The surface this binder covers is made of two helical stretches and their neighboring loops, with charged side chains, hydrophobic ones and exposed backbone close together. It belongs to a SAM-dependent methyltransferase from Corynebacterium, and our binder is a nanobody. Every structure and binding effect here comes from prediction, not from experiment.

The target is: MTSPELQNILNNYWSGRAEAYHLNQTQSERAQFERPIWEKVWSKALPIVSEEAVKVLDLGCGAGYVTHLLSDCGYETIGVDGSEEMINQATQENGLRRSTGRATAIFQVGDAHDPEFREGSFDAITSRYVLWTLLDPQAAINRWVSLLKPGGVIACVDAAWYPKGIDAGTEVDSVDGPSAFVETYTPELLRNLPMSTTSTGHNFAELFHNAGLKEVTLTPIEGLAELDQRFGLSPGHESTPQFLFRGIKSS

The starting nanobody is: QVKLEESGGGLVQAGRSLRLSCAASEHLRRFFELGWFRQAPGKERESVAVIRWGGASTSYADSVKGRFTISRDNAKKTLYLQMNSLKPEDTAVYYCAAEDIRSDGEKSWGQGTQVTVSS

Structure prediction before any mutation:
């Protein structure tokens, strides 16, 4: 199966889940306890907003959770995702935000491997839960570095989700039940996703080193395991340490 | 060392309003969390109102929701607490607190300002 065919399968799966995923991230009981954790993570990772604008590109933004959170914090943010339906959900949230005087962001459909922006355009690039499901994560990170201004920051969140692969009981959302995820993320697809079955979070940091990023750090994210214990996890999942991977482009 | 100085406390009649100010020695964007806490005689210090990272979220104690409003002015490096419809139960020393973005959850505290609400 070709890389464009594999990418289409992935985009179609996430398009089918966009509404449920968005609602779970923003409106579940867990979500209100989880939001302060993400505020803390990004506050430590990104340049402090001052009188000069800080432009951020959020890649694989989904329905815009991180993108909108950063806009609330005063960043000038653009979210990009391969799924048109994810972008539709993110854009609907802009309408709600305008009606209540909240900050909004720009959203575009695009490929995280090759976002269509000029080199040197951004102060920072963010990505959450994206690296594990990229077909060519090293090419993606290399392209992202080219989009940064000198001294710009890349900050990504991910985990070693599936070191033993994905089995029949694994669930991600409630819309179509567990079979849709398992039927999409087959063993054959996982073999084409270099980061999907990594056994250690440090393999994500190697992408940053290989791209020439400096001051590369891997930082555990505190508080998520407690929420996993309190609210439970989707069937087939274990509480897995999550990490912030951060690097700086040379000047 | 962050320096926080509260002002605006005093004696006020029940039902009236008061605005507290907290001047910070550093730009407010340096703080992950800024908040007002209070301690009544014989009671533990309690959270009153908190604003997180650039205004991304706010929270209020149930006893003050709808009456108190936290806000900030970044240019003046000042945090505010607008206290409307004051009750005798609001009598306390009010403290400004800040958690630096780069800290491990430790808070810096002001010296406090007394608010006394007479019936």
């Amino acid at each position: 199966m070709t890389s464009p065919e594999l990418q289409n399968i992935l985009n179609n799966y996430w398009s089918g889940r966009a509404e449920a995923y968005h609602l779970n991230q923003t409106q579940s009981e867990r979500a209100q306890f989880e939001r302060p954790i993400w505020e803390k993570v990004w506050s430590k990772a990104l340049p402090i907003v001052s009188e000069e604008a800080v432009k951020v590109l959020d890649l694989g933004c989904g329905a815009g959770y991180v993108t909108h959170l950063l806009s609330d914090c005063g960043y000038e943010t653009i979210g990009v995702d391969g799924s048109e339906e994810m972008i539709n959900q993110a854009t609907q949230e802009n309408g709600l935000r305008r009606s209540t005087g909240r900050a909004t962001a720009i959203f575009q459909v695009g490929d995280a491997h090759d976002p269509e922006f000029r080199e040197g355009s951004f102060d920072a690039i963010t990505s959450r839960y994206v690296l594990w499901t990229l077909l060519d994560p090293q090419a993606a990170i290399n392209r992202w570095v080219s989009l940064l201004k000198p001294g710009g920051v890349i900050a990504c969140v991910d985990a070693a989700w599936y070191p033993k692969g994905i089995d029949a009981g694994t669930e991600v959302d409630s819309v179509d039940g567990p079979s849709a995820f398992v039927e999409t993320y087959t063993p054959e697809l996982l073999r084409n996703l270099p980061m999907s079955t990594t056994s250690t979070g440090h393999n994500f940091a190697e992408l940053f080193h290989n791209a020439g990023l400096k001051e590369v750090t891997l930082t555990p994210i505190e508080g998520l395991a407690e929420l996993d214990q309190r609210f439970g996890l989707s069937p087939g999942h274990e509480s897995t340490p999550q990490f912030l991977f951060r690097g700086i482009k040379s000047s | 060392q962050v320096k926080l100085e509260e002002s605006g406390g005093g004696l006020v009649q029940a039902g009236r309003s008061l605005r507290l100010s907290c001047a910070a020695s550093e730009h407010l964007r340096r703080f992950f969390e800024l908040g007002w806490f209070r301690q009544a005689p014989g009671k533990e210090r309690e959270s009153v109102a908190v604003i997180r990272w650039g205004g991304a979220s706010t929270s209020y104690a149930d006893s003050v929701k709808g009456r108190f409003t936290i806000s900030r002015d970044n240019a003046k490096k000042t945090l505010y607490l607008q206290m409307n419809s004051l009750k005798p139960e609001d009598t306390a020393v009010y403290y400004c607190a800040a958690e630096d973005i780069r800290s491990d959850g430790e808070k810096s505290w002001g010296q406090g300002t007394q608010v006394t609400v007479s019936s």

We number residues sequentially along each chain, without an antibody scheme. Changes are always in the nanobody, and the partners they touch are the target's.

Trial 1 combines R29N and F32Y in CDR1 with I101Q in CDR3. Arg29 touches the target's Val49 and hydrogen-bonds to its Cys73 backbone, Phe32 lies against Glu39, Lys40 and Ser43, and Ile101 meets Ser43. Predicted binding is about the same, so we keep the start. Asn29 bonds to the Val49 backbone instead, Tyr32 loses Ser43, and Gln101 keeps it, so gains and losses may cancel.

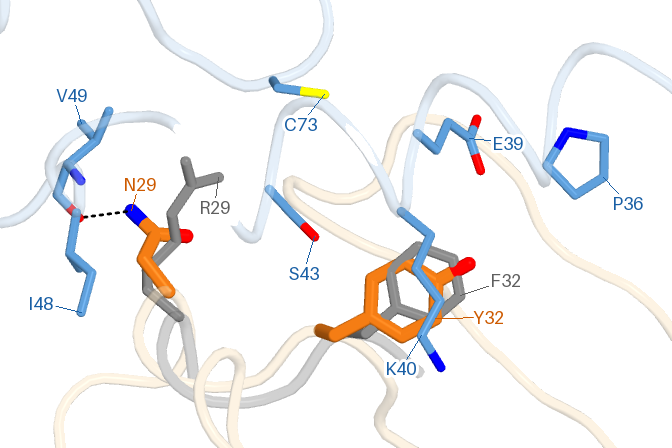
F32Y and R29N near the target's Glu39, Lys40 and Val49, with old side chains gray, new ones orange and target residues blue. The close-ups each come from a single predicted structure, whose polar contacts are dashed; the description keeps to bonds found in a majority of the models.

Trial 2 makes W53K, A56R and I101Q. In CDR2, Trp53 nestles among the target's Glu39, Trp42, Ser43, Leu69, Leu70, Cys73 and Tyr75, and Ala56's backbone bonds to Arg35; Ile101 touches Ser43. This variant is less likely to bind, by the model, and has no reliable placement. A charged lysine in that largely hydrophobic pocket is one suspect among the three changes.

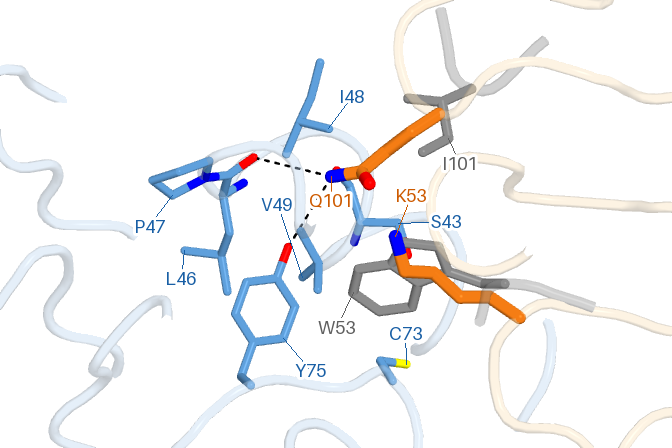
W53K and I101Q with the target's Ser43, Val49, Cys73 and Tyr75.

In trial 3, R29L replaces the arginine that reaches the target's Val49 and Cys73, and I101E replaces the isoleucine on Ser43. Predicted binding is weaker, and the docking is uncertain. Leucine's side chain cannot hydrogen-bond, and glutamate may dislike nearby backbone carbonyls, but we cannot separate the effects.

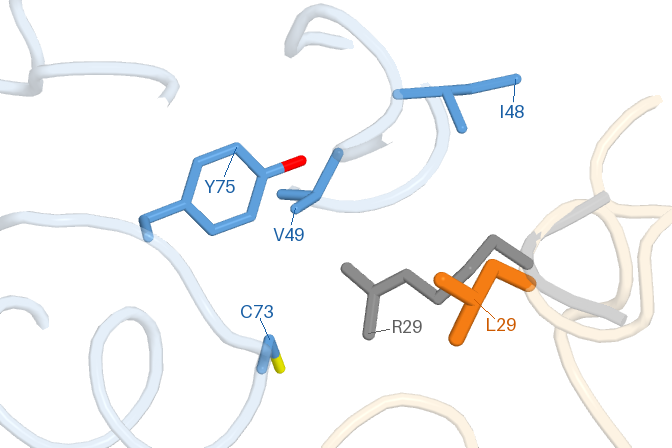
R29L laid onto the earlier pose, beside the target's Val49 and Cys73.

Trial 4 pairs R52S with G54D in CDR2. Arg52 touches the target's Pro36 and forms a salt bridge with Glu39, while Gly54 grazes Asp72. By the model, binding becomes less likely, and no dependable pose emerges. Removing a positive charge and adding a negative one plausibly suits this acidic neighborhood poorly.

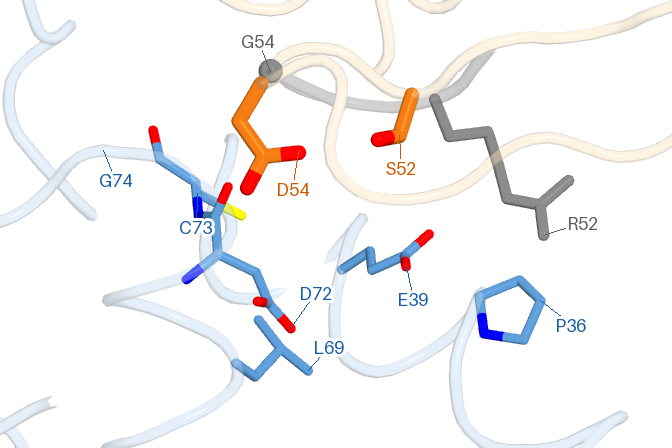
R52S and G54D laid onto the earlier pose, near the target's Glu39 and Asp72.

Trial 5 takes R29N and F32Y alone, replacing the arginine at the target's Val49 and Cys73 and the phenylalanine over Glu39, Lys40 and Ser43. Predicted binding is stronger, and this becomes the running best. Asn29 bonds to the Val49 backbone, and Tyr32 adds a bond to the Pro36 backbone; either could help. The comparison with trial 1 suggests that I101Q offsets the gain in this setting.

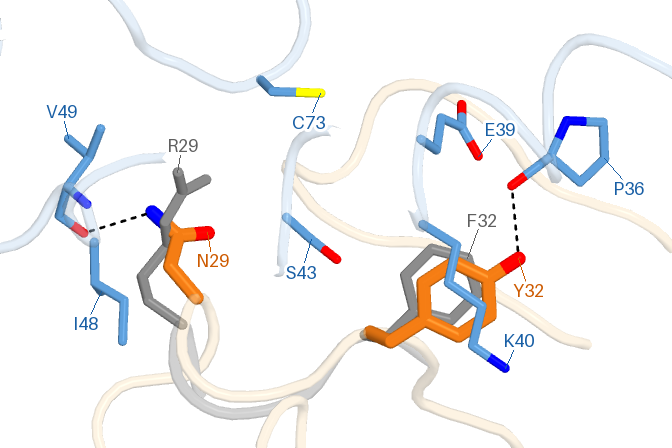
F32Y and R29N with the target's Pro36, Glu39, Lys40 and Val49.

Trial 6 brings R52G, S57R and I101Q. Arg52 contacts the target's Pro36 and Glu39, Ser57 hydrogen-bonds to Arg35 and Glu39, and Ile101 touches Ser43 and Lys44. The variant is more likely to bind, by the model, and all three changes carry forward. Arg57 takes over the Glu39 salt bridge and lies along Arg35 and Pro36. Gln101 now bonds to Tyr75 and the backbone of Ser43, Leu46 and Val49. Perhaps the rearranged CDR2 lets the glutamine seat differently, though no single change earns the credit.

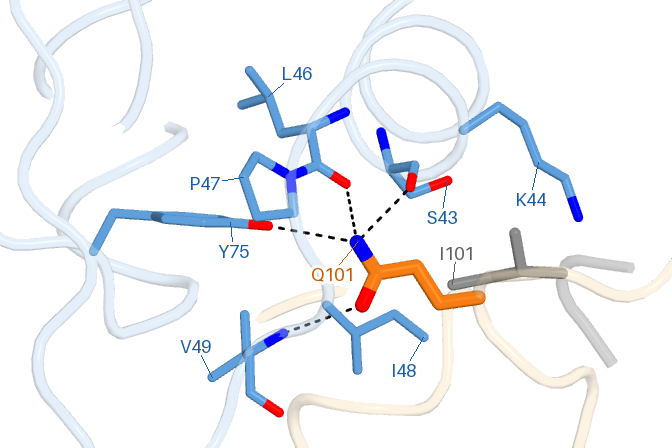
I101Q among the target's Ser43, Leu46, Val49 and Tyr75.

Trial 7 makes Q101G and R102Y. Gln101 holds that network, and the nanobody's Arg102 bonds to the target's Ser43 and Leu46 backbone and touches Ile48, close to the like-charged Arg246. Predicted binding hardly moves, and the running best stays. Both new residues merely brush Lys44. Relief of charge repulsion might compensate, but the contacts do not explain how so much is lost so cheaply.

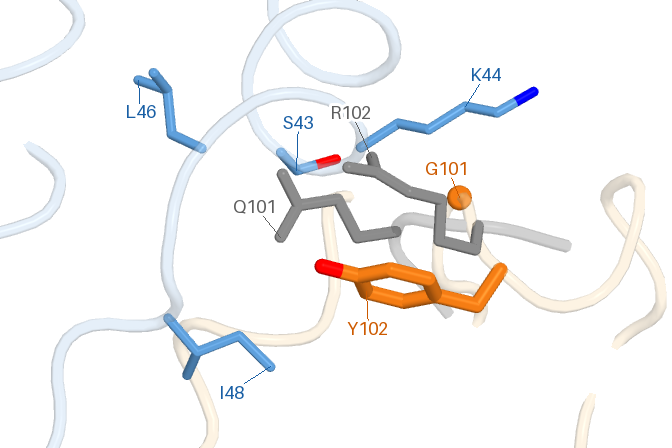
Q101G and R102Y near the target's Ser43, Lys44 and Ile48, with the old binder laid onto the new pose.

Trial 8 is A56H, where alanine only skims the target's Arg35, Asp72 and Arg102. The model finds binding about equally likely, so alanine stays. Histidine rests against the target's Asp72 and Arg102, a contact that apparently adds little here.

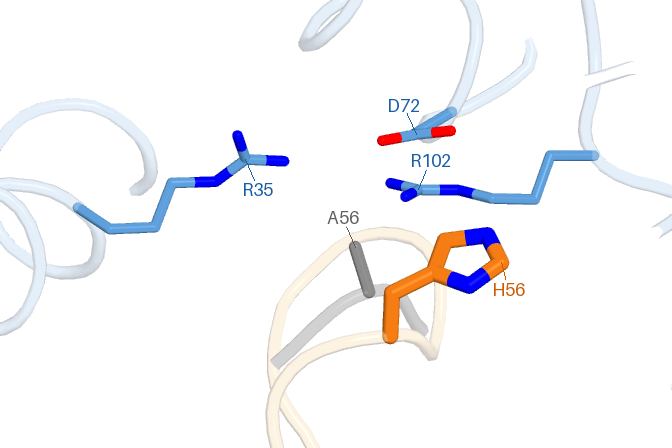
A56H beside the target's Arg35, Asp72 and Arg102.

Trial 9, R57K, changes the arginine that bridges to the target's Glu39 and lies along Arg35 and Pro36. Predicted binding is far weaker, with no trustworthy pose. Lysine keeps the charge, so the flat, hydrogen-bonding guanidinium group probably matters, at least with the nanobody's Arg52 gone.

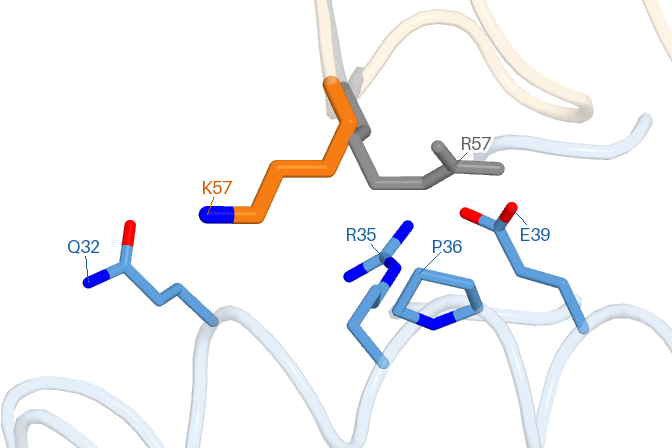
R57K with the target's Arg35, Pro36 and Glu39.

Trial 10, Q101M, replaces the glutamine bonded to the target's Tyr75 and loop backbone. The design is much less likely to bind, by the model, which cannot place it with confidence. Methionine may occupy the space without satisfying those polar groups, whereas the glycine of trial 7 leaves the space open.

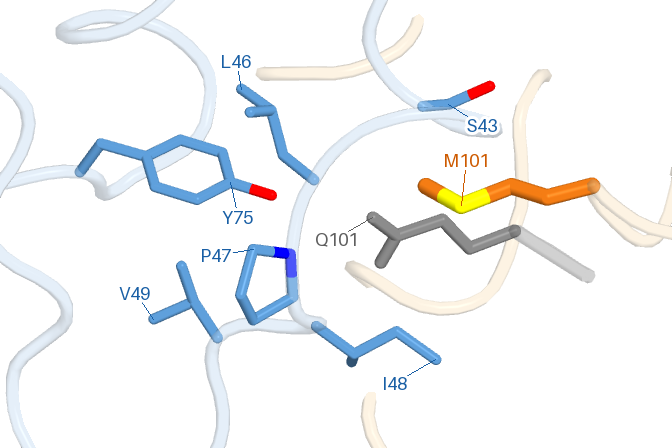
Q101M beside the target's Ser43, Leu46, Val49 and Tyr75.

Trial 11 is D100H, at a CDR3 aspartate that scarcely reaches the target's Lys44. Predicted binding strengthens, giving us a new running best. His100 bonds to Lys44 through its own backbone, while Tyr32 loses Pro36 and Glu39. That exchange does not clearly explain the gain; the loop may simply sit better.

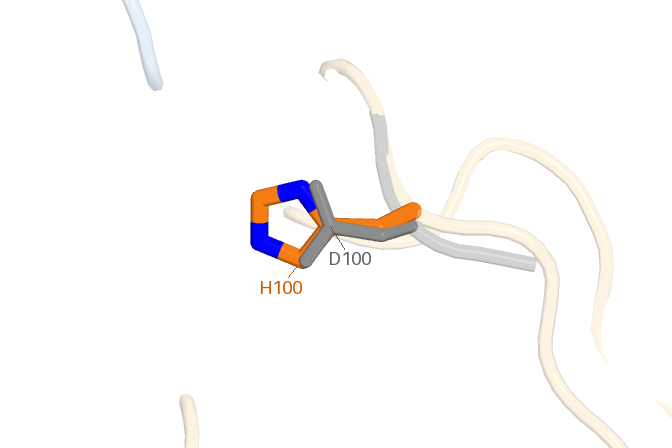
D100H, with no target residue close enough to be drawn.

Trial 12 combines A56H and R102H. Ala56 has only glancing contacts, while the nanobody's Arg102 touches the target's Ser43, Leu46 and Ile48, near Arg246. By the model, this design is more likely to bind, and both changes are kept. His56 hydrogen-bonds to Asp72. His102 keeps the Leu46 backbone bond and rests against Lys44 and Ile48, and a mostly neutral ring should ease repulsion from Arg246. Trial 8 hints that R102H matters more, but the background has since changed.

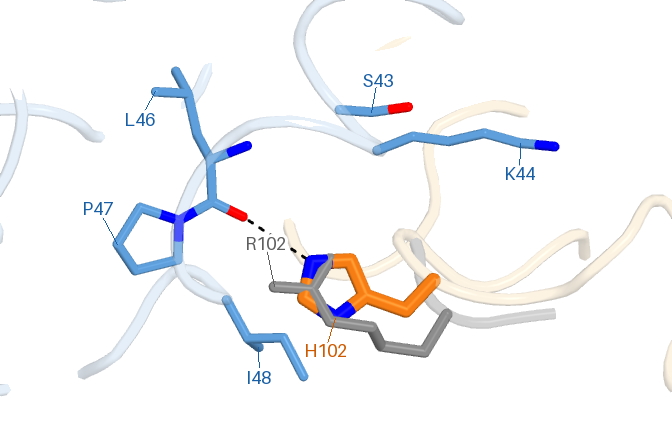
R102H with the target's Lys44, Leu46 and Ile48.

Trial 13, H102A, removes the ring that meets the target's Lys44, Leu46 and Ile48. Predicted binding is much weaker. Alanine makes no lasting contact, and CDR1 loses its bonds to Cys73 and Val49. A larger side chain may steady the whole arrangement, although the tyrosine of trial 7 is tolerated with little contact.

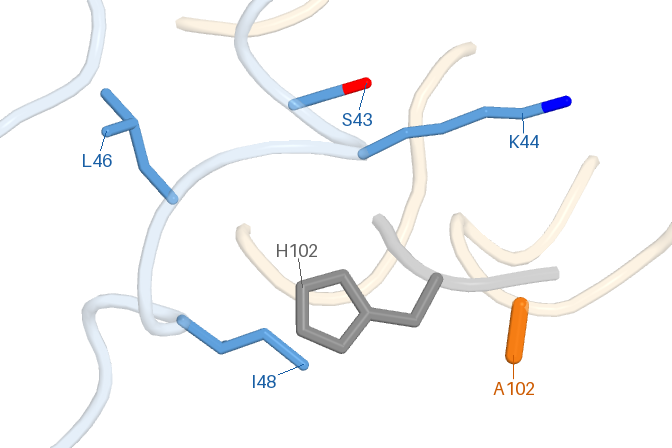
H102A near the target's Lys44, Leu46 and Ile48.

Trial 14 is W53I, at the tryptophan lodged among the target's Trp42, Leu69, Leu70, Cys73 and Tyr75. Binding becomes far less likely, by the model. Isoleucine reaches only Cys73, and CDR1 again loses backbone bonds. Hydrophobicity alone seems insufficient; the pocket appears to need the broad indole ring.

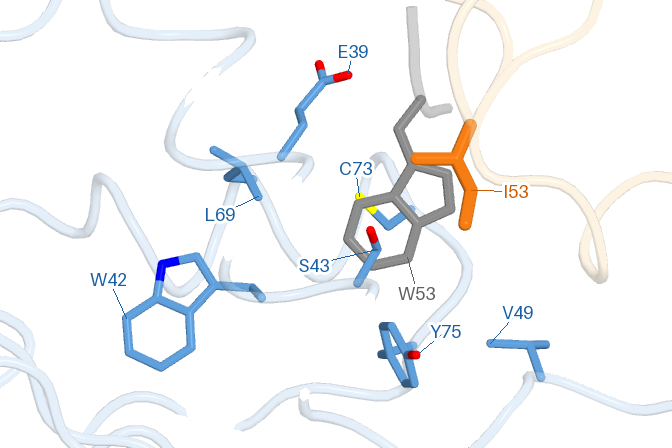
W53I with the target's Trp42, Leu69, Cys73 and Tyr75.

Trial 15, D104P, changes a CDR3 aspartate in faint contact with the target's Lys44. Predicted binding is essentially unchanged, and the running best stands. Proline leans on Lys40 and Lys44, perhaps trading weak charge attraction for equally modest packing.

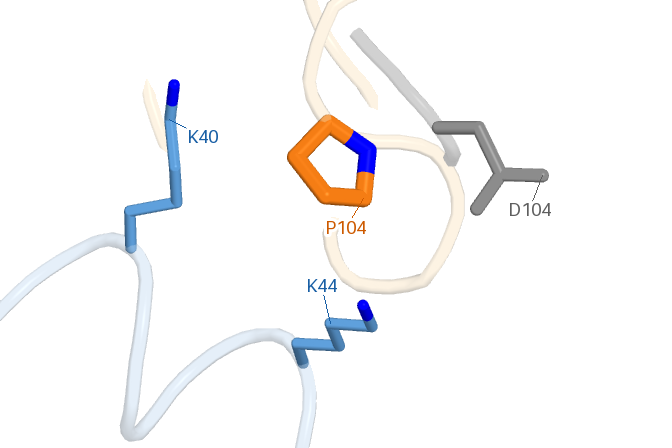
D104P by the target's Lys40 and Lys44, with the old binder laid onto the new pose.

Trial 16 makes N29A, W53L and G54P. Asn29 bonds to the target's Cys73 backbone, Trp53 fills its pocket, and Gly54 grazes Asp72 and Cys73. Predicted binding falls sharply. Ala29 touches Val49 and Pro54 meets Glu39, Asp72 and Cys73, but Leu53 retains only Cys73. Given trial 14, losing tryptophan could be enough, though the other changes may contribute.

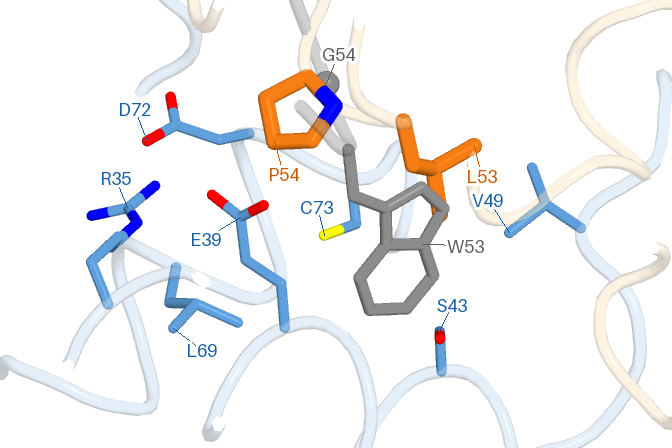
W53L and G54P near the target's Glu39, Leu69, Asp72 and Cys73.

The best design overall is therefore that of trial 12, carrying R29N, F32Y, R52G, A56H, S57R, D100H, I101Q and R102H. Its predicted binding is far stronger than the start's, and the modelled interface is confident.

Its sequence is: QVKLEESGGGLVQAGRSLRLSCAASEHLNRFYELGWFRQAPGKERESVAVIGWGGHRTSYADSVKGRFTISRDNAKKTLYLQMNSLKPEDTAVYYCAAEHQHSDGEKSWGQGTQVTVSS

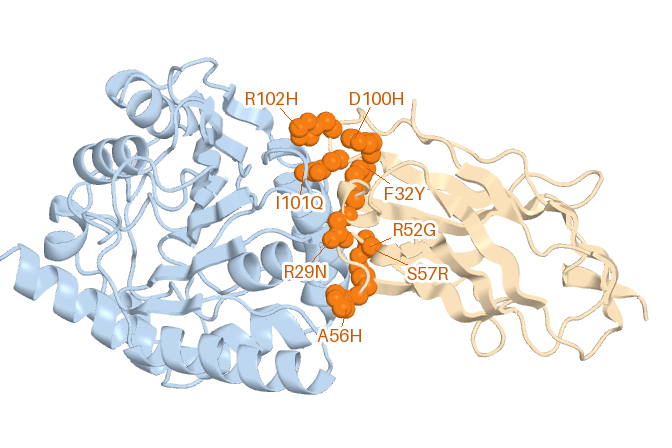
The final complex, with the target pale blue, the binder pale orange and changed side chains as orange spheres.

So what does this target want? The predictions favor tryptophan at nanobody position 53, filling the pocket around the target's Trp42, Leu69 and Tyr75, and arginine at 57, paired with Glu39. In CDR3 they favor glutamine at 101 to bond with exposed backbone, in the company of the CDR2 changes, and histidines at 100 and 102 beside Ile48. Asn29, Tyr32 and His56 complete the rim, though their individual benefits are less certain. The predictions argue against smaller aliphatic residues at 53, lysine at 57, methionine at 101 and alanine at 102, and, more tentatively, against adding acidic residues at 54 or 101.